# Redesigning a minibinder against osmotically-inducible protein Y

The target is osmotically-inducible protein Y from Enterobacteriaceae.

Target sequence: MSDKLHVRDSKESSMKGYAGDTATTSEVKAKLLADDIVPSRNVKVETTDGIVQLSGTVKSQAQSDRAESIAKAVDGVKSVKNDLKMQ

Starting binder: GKEIEEILLEFIKLRVSALTILEDIQDLVDDNDKDFKKFVKKFVKIFDRATKELKKELGGDPKKLRKIVKDFQKELDKLFKKELKKLLKKNQ

The predicted pose of the binder on its target:
């Protein structure tokens, strides 16, 4: 019984986490795509357990800061890991 | 329950599908194309409204949740049909 409950809880947690992270990723991506300043084409967005990782390239620190600010404003984002590099 | 999770997953799938199309269009237009950016901003407005409505109704009746998602799908279909036609004519 406890092994079955533990496995089921683990699977449900993983699927819930994946769905939530997918929803977060899509919202961040949509808002970056709508932005006039951030070169969203060159920005990769990944979300794990509510932590958004931004990677890729931008042309300025201002673009990097703006991308981070956009991601932070999305509901469900616990923190942003900004790994954007300047060209 | 399972029904509510299925409804929310459908909403996520619609968002991802629409976003994939927008990213494909992004590859076909100039950076900061004004018509494309306006299209994306309209998508984000519809998306944000539907998300807000879903959050308000999460503890409620699954029928209300299904209506919100169905209305979102209808709004997306209308927007994409109109804006894709406009973008394709512009780039002929």
């Amino acid at each position: 019984m406890s092994d079955k409950l533990h496995v089921r809880d683990s699977k449900e947690s993983s699927m819930k986490g994946y769905a939530g992270d997918t929803a977060t990723t899509s919202e961040v991506k949509a808002k970056l795509l709508a932005d006039d300043i951030v070169p969203s084409r060159n920005v990769k967005v990944e979300t794990t357990d509510g932590i958004v990782q931004l990677s890729g390239t931008v042309k300025s620190q201002a673009q990097s800061d703006r991308a981070e600010s956009i991601a932070k404003a999305v509901d469900g984002v616990k923190s942003v890991k900004n790994d954007l590099k300047m060209q | 329950g399972k029904e509510i999770e299925e409804i929310l997953l459908e909403f996520i799938k619609l968002r991802v599908s629409a976003l994939t199309i927008l990213e494909d269009i992004q590859d076909l237009v100039d950076d900061n194309d004004k018509d494309f950016k306006k299209f994306v901003k309209k998508f984000v407005k519809i998306f944000d409204r539907a998300t807000k409505e879903l959050k308000k109704e999460l503890g409620g009746d699954p029928k209300k949740l299904r209506k919100i998602v169905k209305d979102f799908q209808k709004e997306l279909d209308k927007l994409f049909k109109k804006e894709l036609k406009k973008l394709l004519k512009k780039n002929q």

Every structure and every effect on binding described here is a computer prediction, not a measurement.

## 1. L22->W, K41->R, F47->S and D48->Y

In the starting binder, L22 rests against target L33, and F47 against target E27 and A30. Binder K41 touches target A34 and forms a salt bridge with target D36, while binder D48 pairs with target K31 near the like-charged target E27.

The mutant underperforms the start by a wide margin in silico and is discarded. It cannot be placed reliably on the target, so its contacts are unknown. Crowding by tryptophan or lost packing at serine could contribute, but no substitution can be singled out.

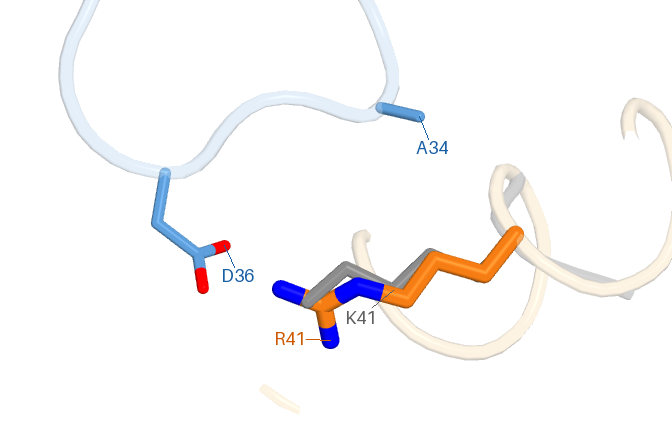
K41->R, laid onto the starting pose near target A34 and D36, with the old side chain gray, the new one orange and target residues blue. Each close-up shows one of several predicted models, with close polar atoms joined by dashes; a bond that most other predictions lack is treated as absent in the text.

## 2. L19->V

L19, in the binder's first helix, lies against S26, K29 and A30 on a target helix.

The substitution is predicted to stabilize the complex, and this mutant becomes the best design so far. Valine keeps target S26 and K29 but gives up A30, and binder E23 now leans on target K29. Binder I12 and L22 loosen their packing against target T22 and L33, respectively. The shorter side chain may let the helices settle together differently.

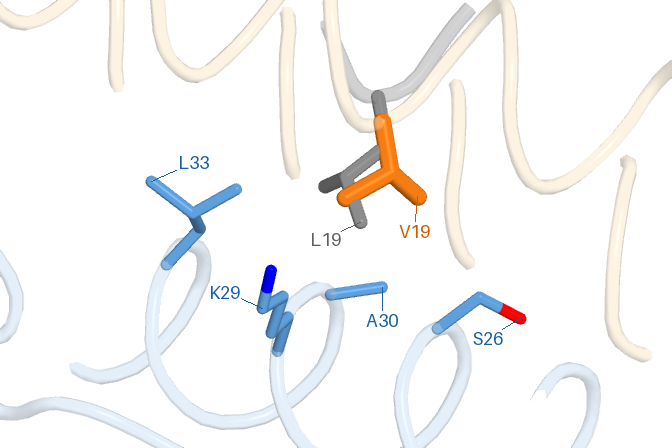
L19->V with target S26, K29, A30 and L33.

## 3. F47->M

The ring of F47, in the binder's second helix, covers target E27 and A30.

Methionine brings a predicted gain and is carried forward with V19. It touches the same residues, so the contacts alone do not explain the difference. A flexible nonpolar chain may fit this surface better than a rigid ring.

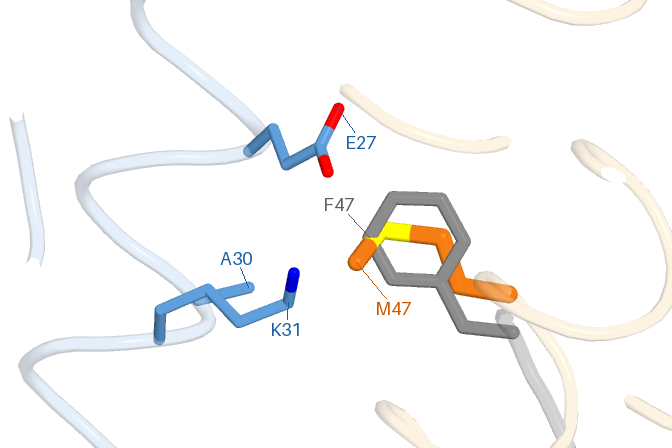
F47->M with target E27, A30 and K31.

## 4. E5->Q, N32->L, V44->T and K55->A

Binder E5, in the first helix, has no lasting target contact, and loop residue N32 grazes target D36. In the binder's second helix, V44 sits against target A30 and K31, and K55 forms a salt bridge with target D75.

The result is a predicted loss, and none of the substitutions is kept. Q5 brushes target K16, L32 meets target D36, and T44 retains valine's partners, but A55 cannot pair with target D75. The missing salt bridge is one plausible cause, as is placing a hydroxyl where valine offers a methyl group.

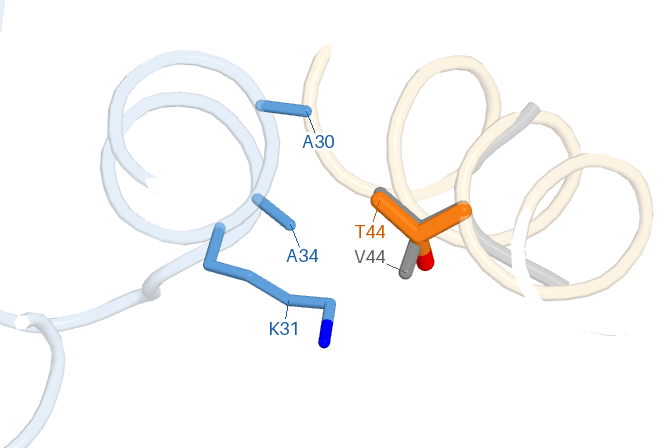
V44->T with target A30, K31 and A34.

## 5. K41->E

K41, in the binder's second helix, lies along target A34 and pairs its positive charge with target D36.

Reversing the charge is predicted to destabilize the complex, so lysine stays. Glutamate loses the salt bridge and only skims target A34. The acidic target loop carrying D35 and D36 probably makes a poor neighbor for another negative charge.

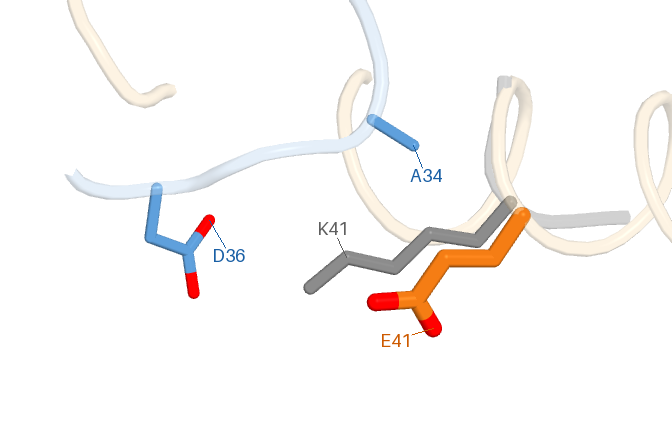
K41->E with target A34 and D36.

## 6. R15->N, D31->E, V40->A and L76->V

Binder R15, in the first helix, hydrogen-bonds to target S26 and the backbone of target A23, and pairs with target E27. Loop residue D31 forms a salt bridge with target R41. V40, in the second helix, touches target L33 and A34, while L76, in the third, has no lasting target contact.

This mutant outperforms the best design so far in silico, and all four substitutions are carried forward. N15 keeps only the bond to target S26, E31 rests against target P39, A40 retains valine's partners, and V76 stays off the interface. The gain comes despite lost salt bridges. Smaller side chains at 15 and 40 might allow a closer fit, but the credit cannot be assigned.

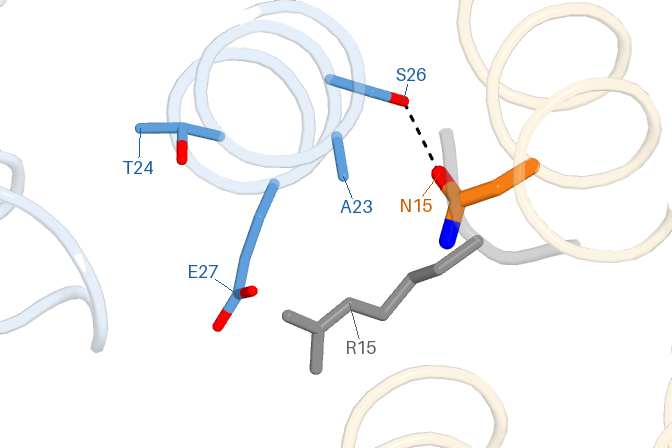
R15->N with target A23, T24, S26 and E27.

## 7. E5->F

E5, near the beginning of the binder's first helix, has no regular partner on the target.

Predicted binding is essentially unchanged, and glutamate stays. The new ring lies against target M15, K16 and A19, at the edge of the site. Added contact this far out apparently contributes little.

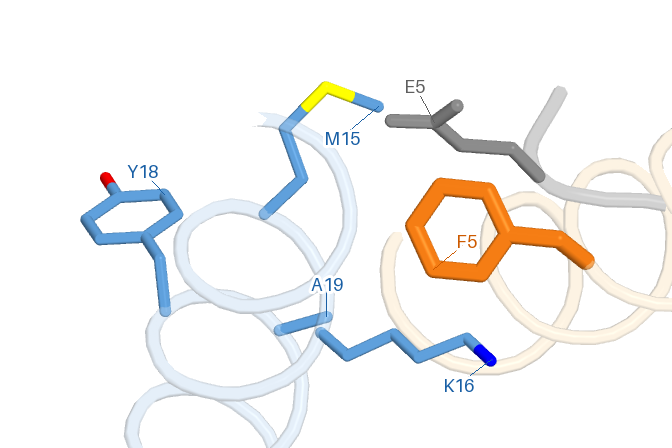
E5->F with target M15, K16, Y18 and A19.

## 8. E23->Y, V29->A, E31->A and M47->K

Binder E23, in the first helix, forms a salt bridge with target K29 and touches target L33. In the binder's loop, the V29 backbone bonds to target R41, and E31 meets target P39. Binder M47 covers target E27 and A30.

The combination underperforms in silico and is dropped. Y23 trades the salt bridge for a hydrogen bond to the backbone of target K29, A29 keeps its backbone bond, and A31 leaves target P39. K47 pairs with target E27 but approaches the positive target K31. That repulsion, or the lost pairing at 23, may outweigh the new interactions.

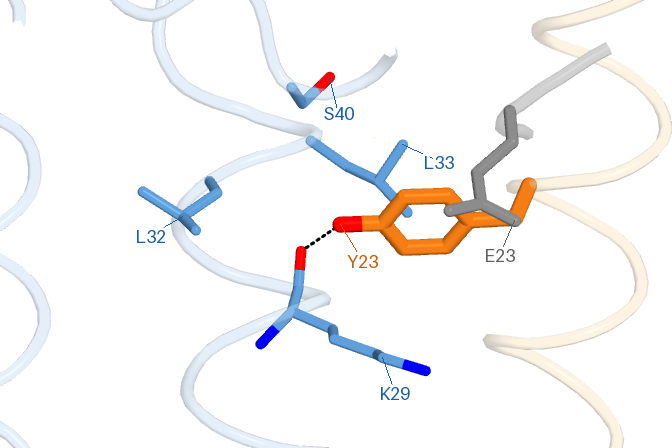
E23->Y with target K29, L32, L33 and S40.

## 9. L22->Q

In the best design so far, L22 of the first helix makes only glancing contact with target L33.

Glutamine causes a large predicted loss and is rejected. It does lie against target L33, but binder Q26 loses its hydrogen bond to target S40, and binder I12 and E23 lose packing against target A23 and K29, respectively. Leucine may provide nonpolar support that positions the whole helix, making it more important than its light contact suggests.

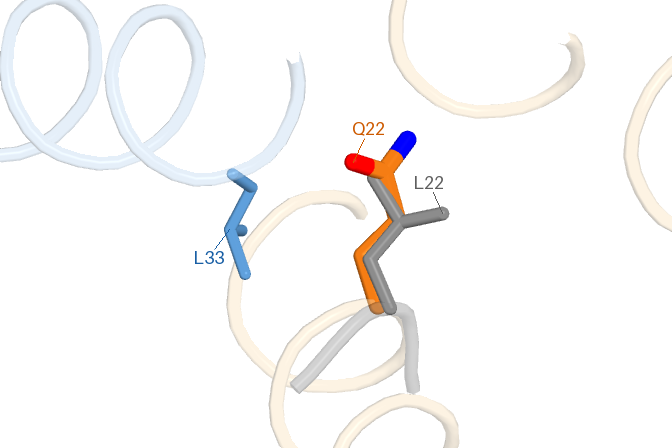
L22->Q with target L33.

## 10. Q26->N

Q26, late in the binder's first helix, touches target L33 and R41. It hydrogen-bonds to target S40 and, through its backbone, to target R41.

The mutant performs about equally in silico, so glutamine remains. Asparagine gives up packing against target R41 but preserves the hydrogen bonds, suggesting that a shorter amide can do much the same job.

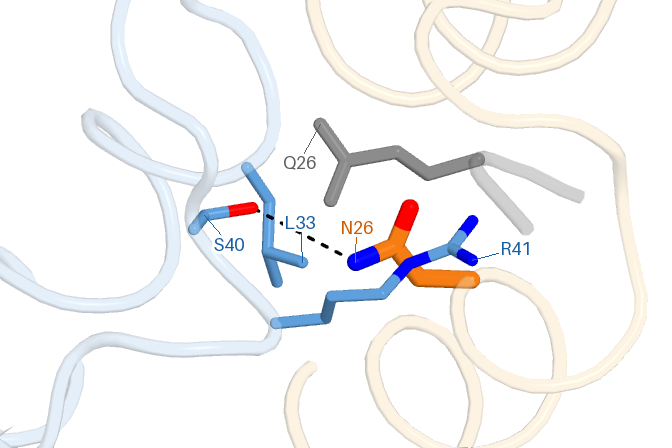
Q26->N with target L33, S40 and R41.

## 11. E5->F, D27->A, D48->S and K81->R

Binder E5 and third-helix K81 have no lasting target contacts. D27, in the binder's first helix, grazes target R41, and D48, in the second, pairs with target K31 close to target E27.

There is no clear predicted gain or loss, and the set is not adopted. F5 again reaches target M15, K16 and A19, A27 and R81 stay clear of the target, and S48 only brushes target K31. Removing the charge at 48 removes both attraction and repulsion, which may roughly cancel.

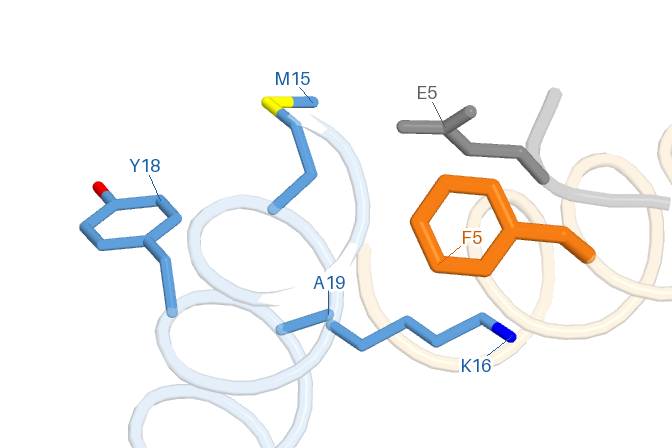
E5->F in this mutant, with target M15, K16, Y18 and A19.

## 12. D24->K

D24 sits in the binder's first helix without engaging the target.

The charge reversal is neutral in silico and is left behind. Lysine finds no partner either, which probably explains the tolerance, although binder E23 loses packing against target K29.

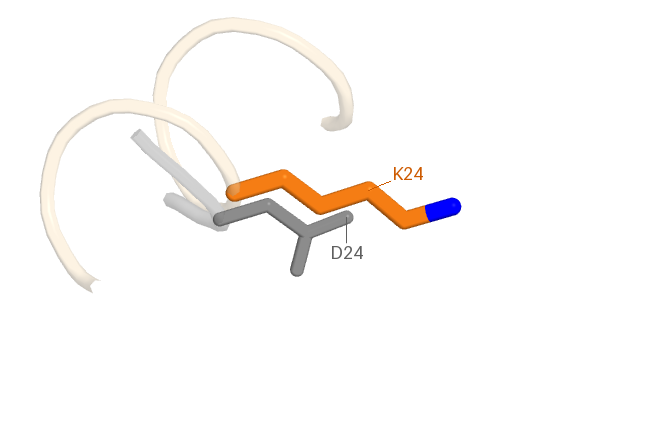
D24->K, with no target residue near enough to be drawn.

## 13. V16->A

V16, in the binder's first helix, lightly touches target T22 and S26.

The predicted stability of the complex hardly moves, and valine is retained. Alanine makes the same faint contacts, while binder N15 loses its hydrogen bond to target S26. Neither that bond nor valine's bulk seems essential.

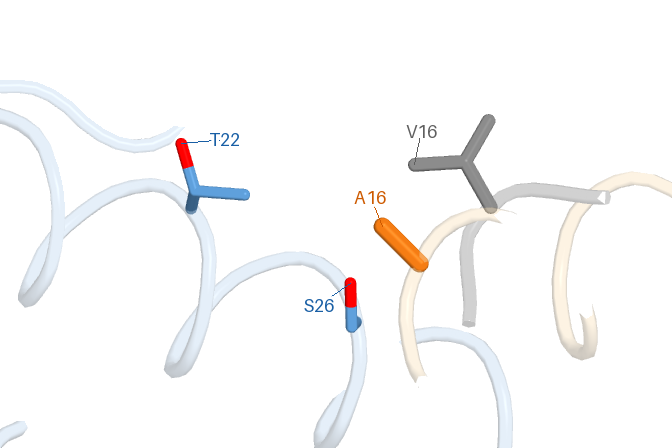
V16->A with target T22 and S26.

## 14. E5->F, V16->A, Q26->Y and E53->K

Binder E5 and second-helix E53 lack regular target partners, and V16 skims target T22 and S26. Binder Q26 contacts target L33, S40 and R41.

In silico this mutant ties with the best design so far, which stays in place. F5 and A16 behave as before, and K53 remains off the interface. Y26 loses the bond to target S40 but keeps the packing and the backbone bond to target R41, while binder E31 gains a salt bridge with target K59. Position 26 appears tolerant, though the other changes could mask a cost.

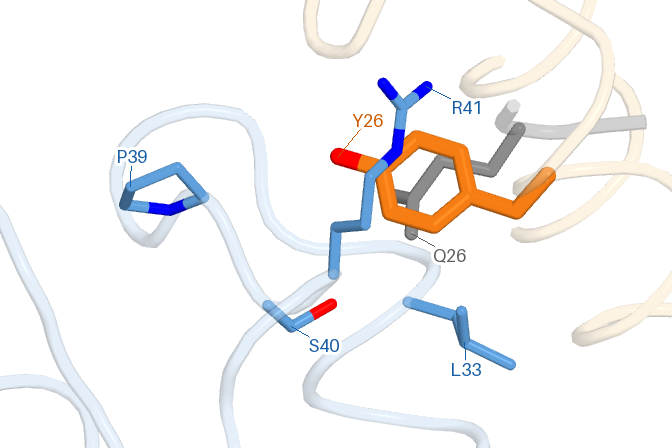
Q26->Y with target L33, P39, S40 and R41.

## 15. E23->R, D27->N, K37->E and V44->A

Binder E23 pairs with target K29, and D27 grazes target R41. In the binder's second helix, K37 hydrogen-bonds to the backbone of target L33 and D35, and V44 touches target A30 and K31.

Together the substitutions are predicted to destabilize the complex severely, and all are discarded. R23 bonds to the backbone of target S40 but loses the salt bridge. E37 loses lysine's hydrogen bonds and sits beside the negative target D36. N27 leaves the target, and A44 keeps only target A30. The charge reversals are likely culprits, though neither is tested alone.

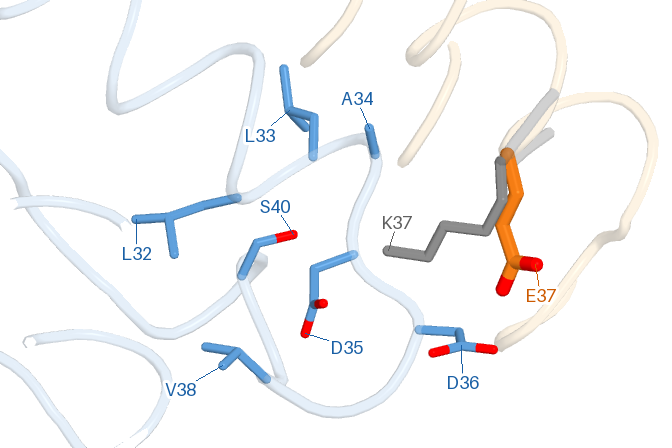
K37->E with nearby target residues, including L33, D35 and D36.

## 16. D30->P

D30, in the loop between the binder's first two helices, just reaches target R41.

Proline leaves predicted binding about level and is not kept. It makes the same slight contact, and binder L22 settles against target L33. The loop seems to accept a stiffer residue without benefiting.

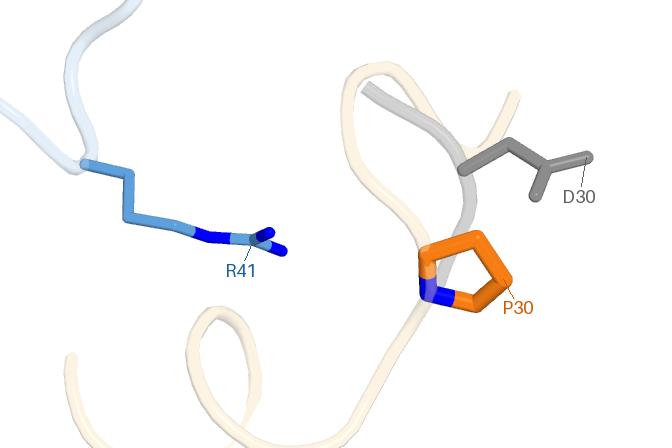
D30->P with target R41.

## 17. E5->L, F43->I, D48->E and L58->M

Binder E5 and loop residue L58 have no lasting target contacts. In the binder's second helix, F43 rests on target A30, and D48 pairs with target K31 near target E27.

This mutant underperforms in silico and is set aside. L5 brushes target E12 and M15, and M58 stays clear. E48 keeps the salt bridge without the close like charge, but I43 no longer reaches the target, and binder A40 loses target L33. Thinner nonpolar packing may account for the loss.

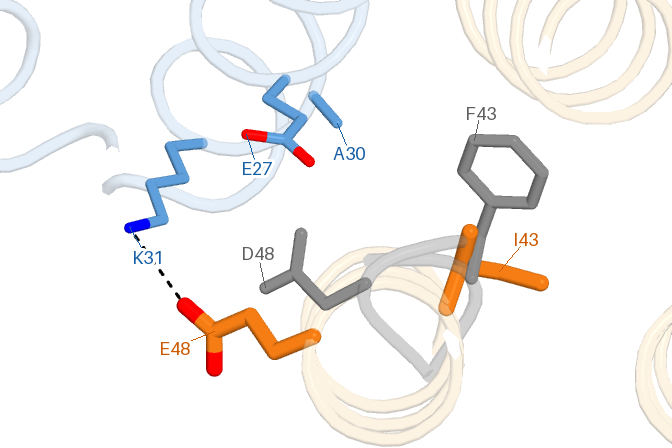
D48->E and F43->I with target E27, A30 and K31.

## The final design

The overall best is mutant 6, which far outperforms the start in silico and has a confidently predicted interface. It carries R15->N, L19->V, D31->E, V40->A, F47->M and L76->V.

Final binder: GKEIEEILLEFIKLNVSAVTILEDIQDLVDENDKDFKKFAKKFVKIMDRATKELKKELGGDPKKLRKIVKDFQKEVDKLFKKELKKLLKKNQ

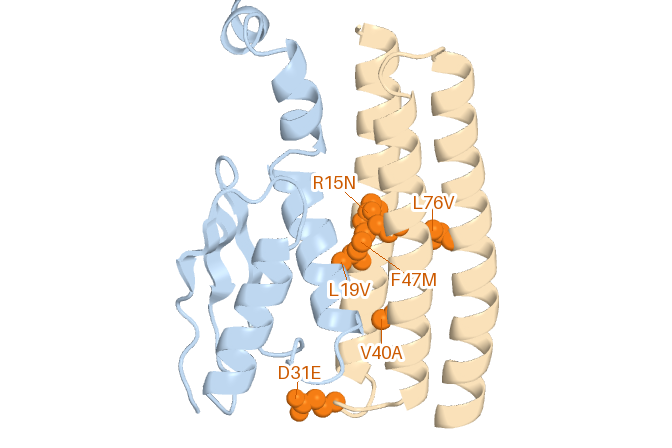
The final complex, with the target pale blue, the binder pale orange and side chains that differ from the start as orange spheres.

## What this target wants from a binder

The predictions favor two binder helices presenting a nonpolar face to target A30, L33 and A34, built from binder L22, F36, A40, F43, V44 and M47. Fit seems to matter more than bulk: flexible methionine at 47 and compact valine at nearby 19 each bring a predicted gain alone. N15, E31 and A40 are supported only as part of a group.

Around that face, the predictions favor complementary charges: binder K37 and K41 by the target's acidic D35 and D36, binder E23 against target K29, and binder K55 against target D75. Of these, only K41 is tested alone. The backbones of binder residues 26 and 29 bond to target R41 with every side chain tried.

The clearest things to avoid are polar glutamine at binder position 22 and a negative charge at 41. Combined mutants also caution against reversing the charges at 23 and 37 or replacing the ring at 43. Extra peripheral contact from position 5 offers no predicted advantage.